Mutational analysis of a minibinder against a putative Bacillota transcriptional regulator

The target was a putative transcriptional regulator from Bacillota, possibly a single domain of the full protein. Its binding site was largely helical, with hydrophobic side chains set among charged and polar ones. All structures and binding outcomes described here were computational predictions, and none was measured.

Target sequence: MLRNEIQNKTGLTRKAIEYYEEKGLINPQKTENGYRDYSENDLEVLIKVSLFRKLGISVTEIEDYLSTGISSLSSVLRRKQHQLEVEEKRSP

Starting binder, 66 residues: SEEEKEAMAAIIRKEMGELLKELIELVKVLVASGKGGPISEEEYNEIVQLLKNIVPLVAKQKIRAL

Backbone model:
């Protein structure tokens, strides 16, 4: 799929997608015309990145989670909930 | 400036409600992609409940930082 479609599906800006490509999180192929052709795997990675970044999870931390399937998403979210609950108790 | 803090808190709460909607839509797109394998309705409902728990905690931290 082309950039406009993947931006619409992920909610990411062009700059954000270029940054994640530079970081090696995705590696889209180029067509003969020079356009990037994003795969379904690229889409899945960028959806996970968008979701985790909106929750305040760092890019470094996200790399550890990108190889996991959707069944591991609940584990990541439980960890985040616990972290926030601990931080709330430390700040009266 | 108590009134200013309360106005900012109201904006943060509204923005966090919109964030929850965006997060749920991203989960739906991820489930539809199918690469993670199928999930049960129970697991999907758990993920949504976790998001509903997390977003207010994020909002509370942002409001406390005002």
């Amino acid at each position: 799929m082309l950039r406009n479609e993947i931006q619409n599906k992920t909610g990411l800006t062009r700059k954000a997608i270029e940054y994640y490509e530079e970081k090696g999180l995705i590696n889209p192929q180029k067509t003969e015309n020079g356009y990037r052709d994003y795969s379904e795997n690229d889409l899945e990675v960028l959806i996970k990145v968008s979701l985790f970044r909106k929750l305040g999870i760092s890019v470094t931390e996200i790399e550890d989670y990108l190889s996991t399937g959707i069944s591991s998403l609940s584990s990541v979210l439980r960890r985040k909930q616990h972290q926030l609950e601990v931080e709330e108790k430390r700040s009266p | 400036s108590e009134e200013e803090k309360e106005a900012m808190a109201a904006i943060i709460r509204k923005e966090m409600g919109e964030l929850l909607k965006e997060l749920i839509e991203l989960v739906k797109v991820l489930v539809a992609s199918g690469k993670g394998g199928p999930i049960s309705e129970e697991e999907y409902n758990e993920i949504v409940q976790l998001l509903k728990n997390i977003v207010p905690l994020v909002a509370k931290q942002k409001i406390r930082a005002l």

The binder presented two helices joined by a loop. Its first helix lay against target Leu51, Lys54 and Leu55, while its second ran along the target helix bearing Ser74, Leu77, Gln81 and Leu84. Each step mutated the working design, the best binder up to that point, and was compared with it.

Step 1. In the computational screen, I54T was predicted to leave binding essentially unchanged. Ile54, in the binder's second helix, had rested against target Leu77, Lys80 and Gln81, whereas the smaller, more polar threonine only grazed them. A new contact between binder Leu57 and target Glu85 may have compensated. The mutation was not kept.

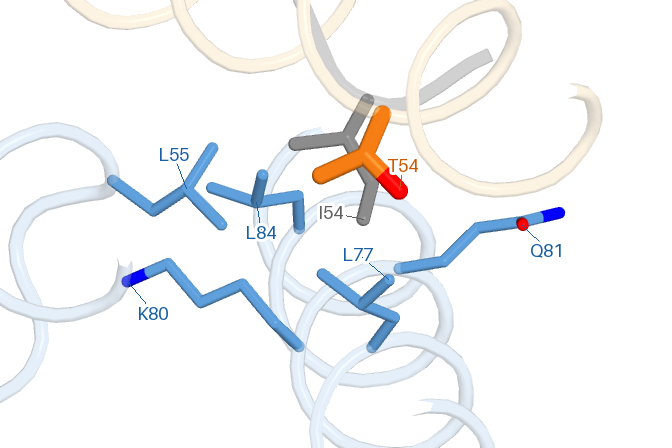
I54T beside target Leu77, Lys80 and Gln81, with the old side chain in gray, the new one in orange and target residues in blue. Dashes in these pictures mark polar contacts in a single prediction; only those that persist from model to model count as bonds in the text.

Step 2. Upon L26V and L51F, the complex was predicted to form about as readily. Of the target residues Thr10, Leu51 and Lys54 touched by Leu26 in the first helix, valine retained only Leu51. In the second helix, Phe51 reached beyond target Leu77 to target Leu51 and Leu55. Hydrophobic contact gained at one position plausibly offset that lost at the other, and neither mutation was retained.

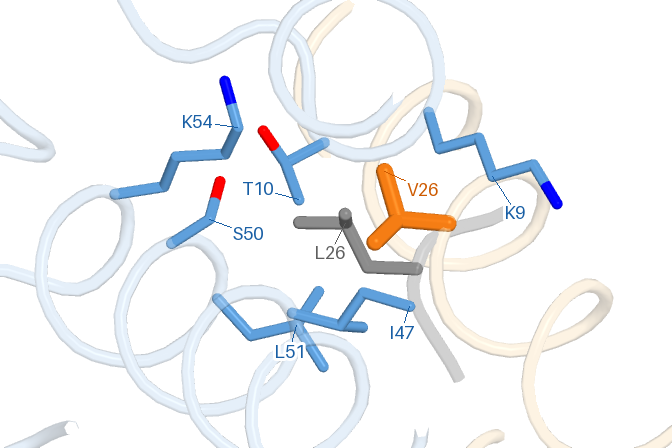
L26V with target Thr10, Leu51 and Lys54.

Step 3. Following E18K and E22Q, both in the first helix, predicted binding was enhanced. Residue 18 made no stable target contact in either form. Gln22 exchanged the glutamate's salt bridge to target Lys54 for contact with target Leu51, which a neutral amide may suit better. Binder Leu26 also reached target Phe52, and loop residue Gly36 gained a backbone hydrogen bond to target Ile70. Neither mutation could be credited alone, and both entered the working design.

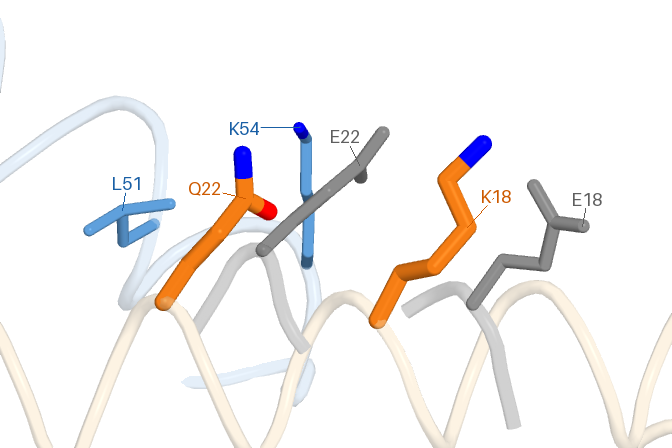
E22Q and E18K with target Leu51 and Lys54.

Step 4. Swapping in L26E and L30F gave an equally good binder, as far as the prediction could distinguish. In the first helix, Glu26 lost contact with target Phe52 but formed a salt bridge to target Lys48. Phe30 kept the leucine's contact with target Ile70 and added Lys48 and Tyr65. These new interactions may only have repaid the cost of placing a charge beside target Leu51. The pair was set aside.

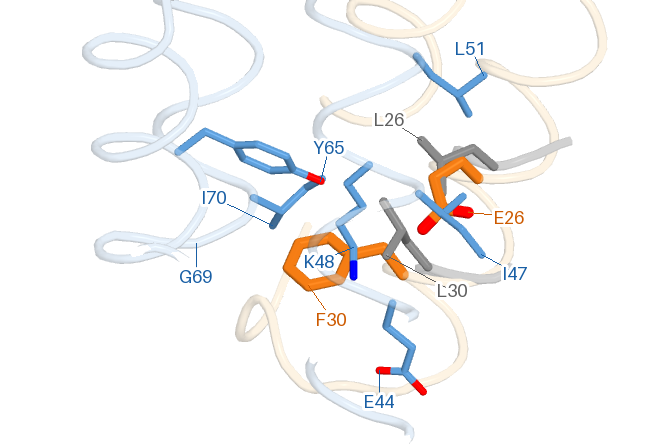
L26E and L30F with target Lys48, Leu51, Tyr65 and Ile70.

Step 5. With I54W and V58W, predicted affinity fell far below that of the working design. The original second-helix residues had both lain against target Leu55 and Leu84. Trp54 lost target Leu77, Trp58 moved from target Leu84 toward Gly56, and the binder shifted on the target. The two large rings probably could not fit a space suited to compact side chains, although their separate effects were unknown. Both were discarded.

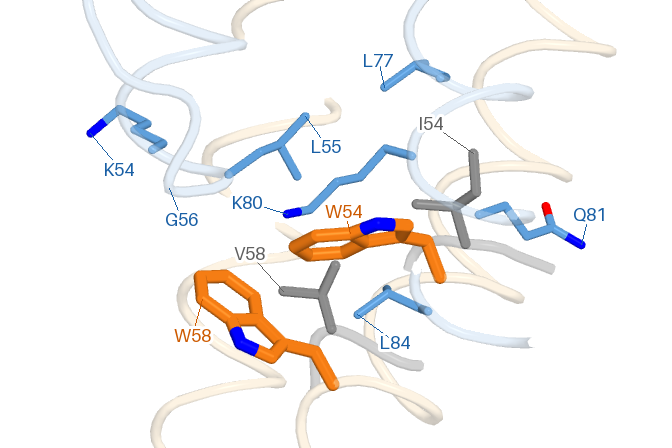
I54W and V58W with target Leu55, Gly56, Leu77 and Leu84.

Step 6. L26F with I47V was predicted to weaken binding. Phe26 touched target Lys48 but lacked the leucine's contacts with target Leu51 and Phe52, suggesting that the rigid ring fitted poorly. Val47, in the second helix, still met target Leu73 and Ser74, though with one carbon fewer. The backbone hydrogen bond from binder Gly36 was also lost. Either mutation could have been responsible, and neither was kept.

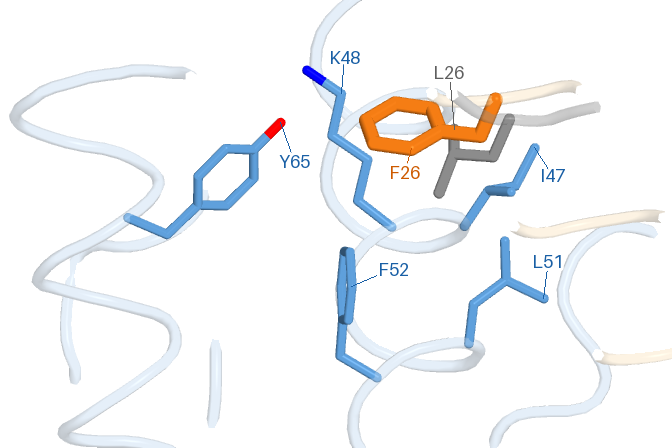
L26F with target Lys48, Leu51 and Phe52.

Step 7. Upon K35F and N53D, the modelled complex formed about as readily as before. In the loop, a salt bridge from Lys35 to target Glu44 gave way to a ring lying against target Asn41 and Glu44. In the second helix, Asp53 lost the asparagine's hydrogen bond to target Gln81. Neither polar interaction appeared indispensable, perhaps because water competes for such partners. The working design stood.

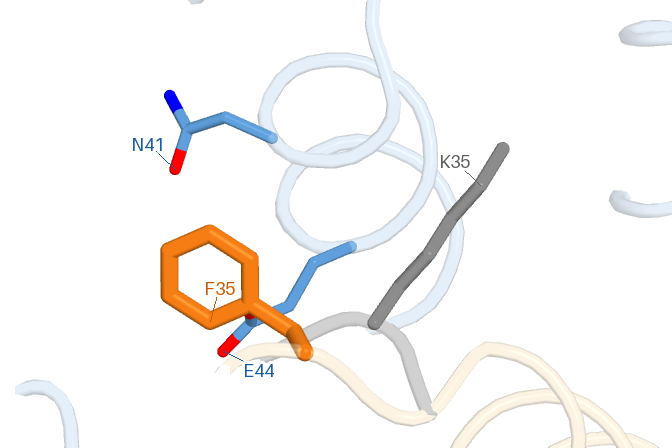
K35F with target Asn41 and Glu44, the old binder being overlaid on the new pose.

Step 8. Following E46R and L50M in the second helix, predicted binding was essentially unaltered. Glu46 had formed a salt bridge with target Arg78, whereas the like-charged Arg46 found no lasting partner. Met50 preserved the leucine's contacts with target Ser74, Leu77 and Arg78, as suited a hydrophobic residue of similar size. Hydrogen bonds from binder Gly36 and Asn53 also disappeared without evident net cost. The mutations were not carried forward.

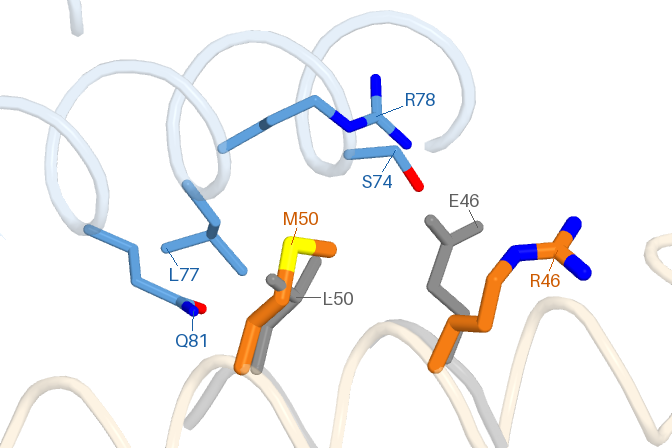
L50M and E46R with target Ser74, Leu77 and Arg78.

Step 9. Introducing L23I and K35L left a binder predicted to be weaker. In the first helix, Ile23 kept target Leu51 and Leu55 but exchanged Phe52 for Lys54, while Leu35 touched target Glu44 without a salt bridge. Because that bridge had been expendable in step 7, the different branching of isoleucine was a plausible cause, but it was not tested alone. Both mutations were dropped.

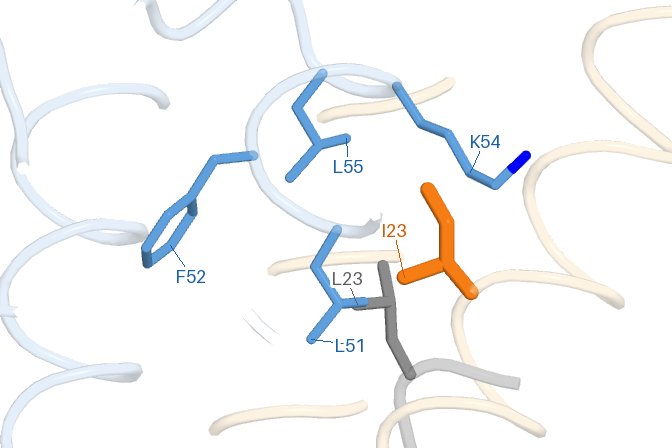
L23I with target Leu51, Phe52, Lys54 and Leu55.

Step 10. With L26W alone, predicted affinity was diminished. The indole reached target Ile47 and Leu73 but lost Phe52. Binder Gln22 and Leu23 also parted from target Leu51 and Phe52, respectively, and the Gly36 hydrogen bond was lost. Together with step 6, this suggested that aromatic bulk at position 26 disturbed the seating of the first helix. Leucine was retained.

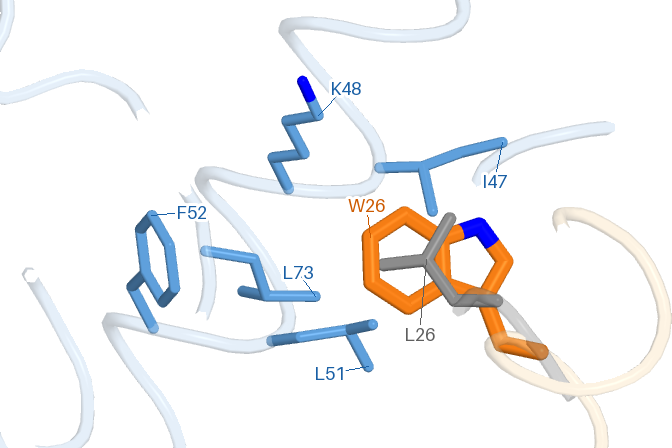
L26W with target Ile47, Lys48, Leu51, Phe52 and Leu73.

Step 11. E43F was predicted to weaken binding. Glu43, in the second helix, had only skirted target Ile70, Ser71 and Ser74, whereas phenylalanine pressed against Ile70 and Ser71. The first helix meanwhile traded contacts with target Lys48 and Phe52 for Ser50 and Lys54, but the same exchange had been tolerated in step 7. The contacts therefore did not explain the loss, and the mutation was not adopted.

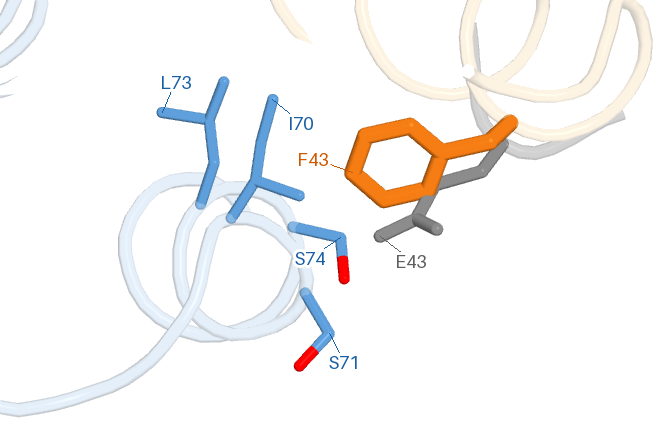
E43F with target Ile70, Ser71 and Ser74, the old binder being overlaid on the new pose.

Step 12. Upon V58I, the complex was predicted to form more readily. Isoleucine met the same target residues as valine, Leu55 and Leu84, and its extra carbon may have filled the space between these leucines more fully. The first helix also rearranged, with binder Leu26 leaving target Lys48 for Thr10 and Ile47, so the benefit was not necessarily local. V58I joined the working design.

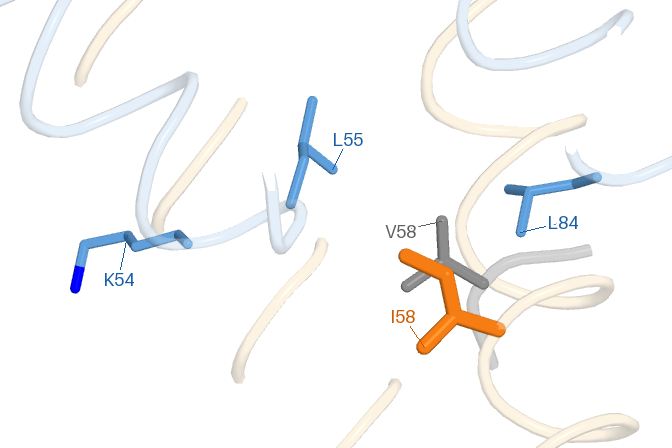
V58I with target Lys54, Leu55 and Leu84.

Step 13. Following L30E and the reversion I58V, predicted binding was enhanced. Leu30 had lain against target Glu44 and Ile47. Glu30 instead formed a salt bridge with target Lys48 and a hydrogen bond to Tyr65, while touching Ile70. Val58 kept target Leu55 and Leu84. This binder differed from that of step 3 only by L30E, which isolated the glutamate as beneficial, probably because its carboxylate met both a positive charge and a hydroxyl donor. It became the working design.

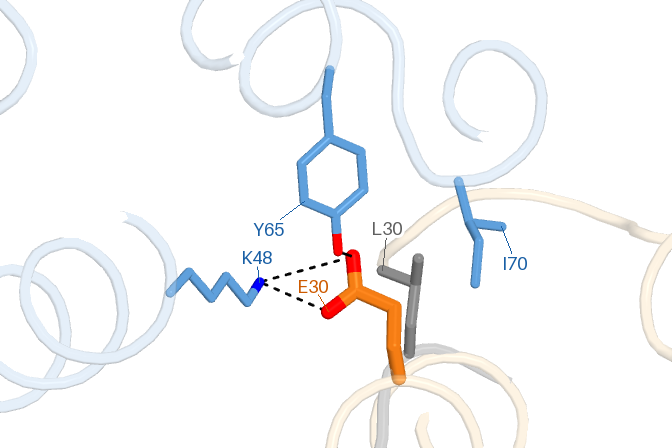
L30E with target Lys48, Tyr65 and Ile70, the old binder being overlaid on the new pose.

Step 14. Substituting G36I and L50E gave a weaker binder in the prediction. In the loop, Ile36 made closer contact with target Gly69 and Ile70 than glycine had. Glu50 gained a hydrogen bond to target Ser74 and a salt bridge to Arg78, but lost Gln81 and placed a charge beside Leu77. Either the partial burial of that charge or the loss of glycine's backbone freedom could have outweighed the new bonds. Neither mutation was kept.

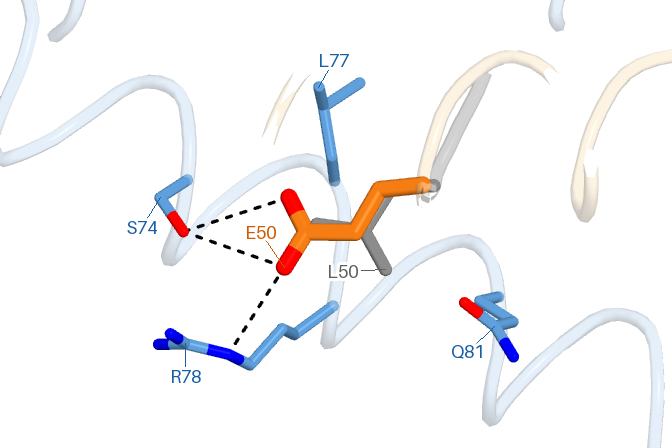
L50E with target Ser74, Leu77, Arg78 and Gln81.

Step 15. With V27I and R64Y, predicted affinity stayed near that of the working design. Residue 27, in the first helix, remained only loosely associated with target Ile70 and Leu73. Near the end of the second helix, Tyr64 lay against target Pro92, where arginine had merely brushed Ser91. Contact with the target's presumably mobile terminus seemed to add little, and the pair was not retained.

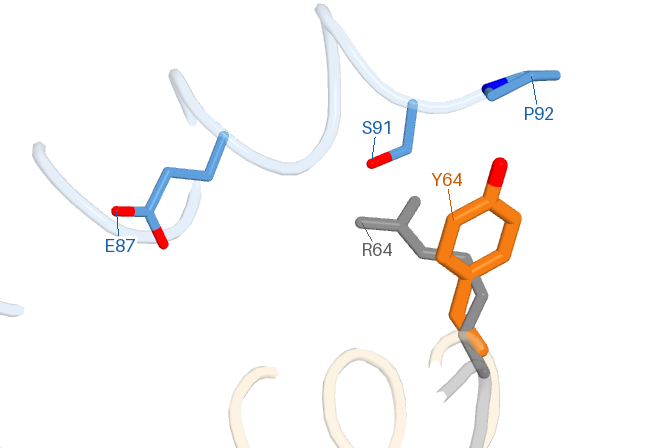
R64Y with target Glu87, Ser91 and Pro92.

Step 16. L26I with R64V was predicted to leave binding about the same. Ile26 kept target Lys48 and exchanged Phe52 for Leu51, while Val64 made no persistent target contact. The result was consistent with position 26 accepting non-aromatic residues of moderate size and position 64 contributing little. The working design was unchanged.

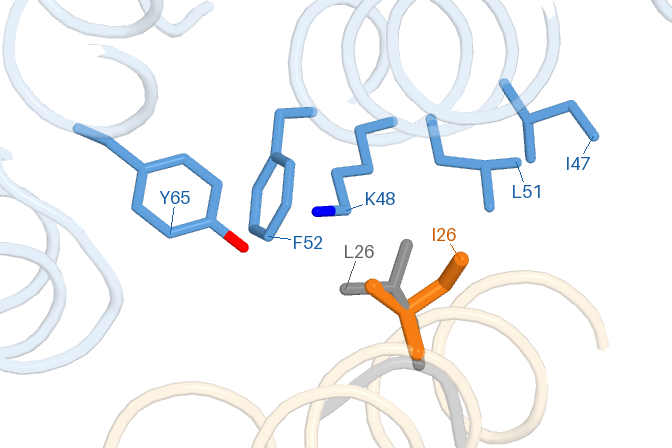
L26I with target Lys48, Leu51 and Phe52.

Step 17. Upon I47A, the modelled complex formed less readily. Ile47 had sat against target Ile70, Leu73 and Ser74, a largely hydrophobic patch that alanine could scarcely reach. Binder Glu30 also came close to the like-charged target Glu44. The lost packing was the likeliest cause, in keeping with the weaker predicted binding of the Val47 variant in step 6. Isoleucine was retained.

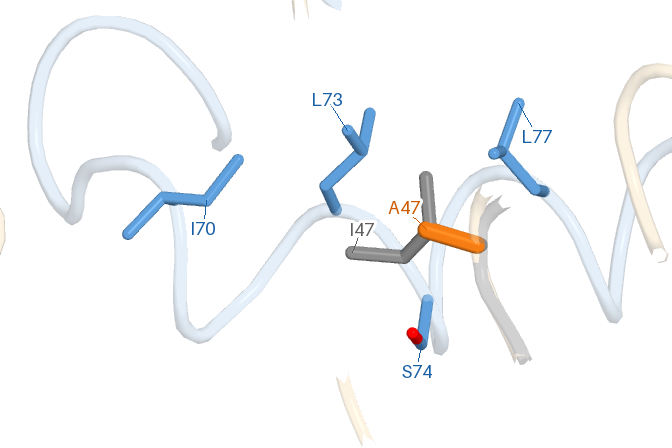
I47A with target Ile70, Leu73, Ser74 and Leu77.

The best design overall was that of step 13, which carried E18K, E22Q and L30E. It was predicted to bind far better than the starting design, and its interface was modelled with confidence.

Final binder: SEEEKEAMAAIIRKEMGKLLKQLIELVKVEVASGKGGPISEEEYNEIVQLLKNIVPLVAKQKIRAL

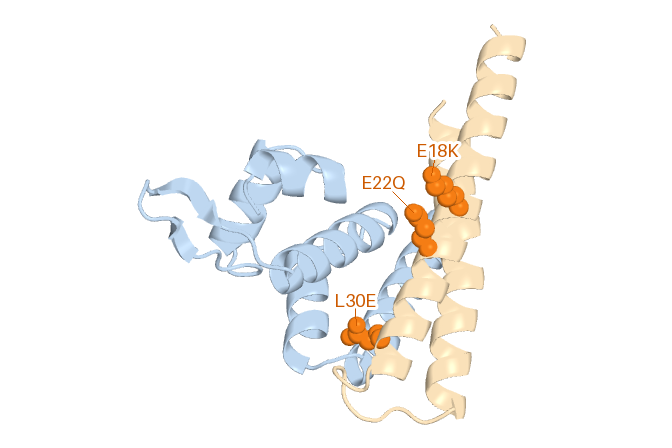
The final complex, with the target in pale blue, the binder in pale orange and side chains differing from the start as orange spheres.

Taken together, the predictions favored a compact aliphatic core. Binder Leu23 and Leu26 covered the target surface around Leu51 and Phe52, Ile47 met target Ile70 and Leu73, and Leu50, Ile54 and Val58 followed target Leu77, Leu55 and Leu84. Position 47 appeared to need a full-sized hydrophobic residue, whereas position 50 accepted methionine, 54 threonine and 58 isoleucine. At the polar edge, the predictions favored glutamate at binder position 30, facing target Lys48 and Tyr65, and the combination of Lys18 with Gln22. The polar contacts of binder residues 35, 46 and 53, and the side chain at 64, appeared replaceable.

The predictions argued against tryptophan at binder position 26 or at 54 and 58 together, phenylalanine at 43 and alanine at 47. Less certainly, because each was tested only in a pair, they disfavored Phe26 with Val47, Ile23 with Leu35, and Ile36 with Glu50.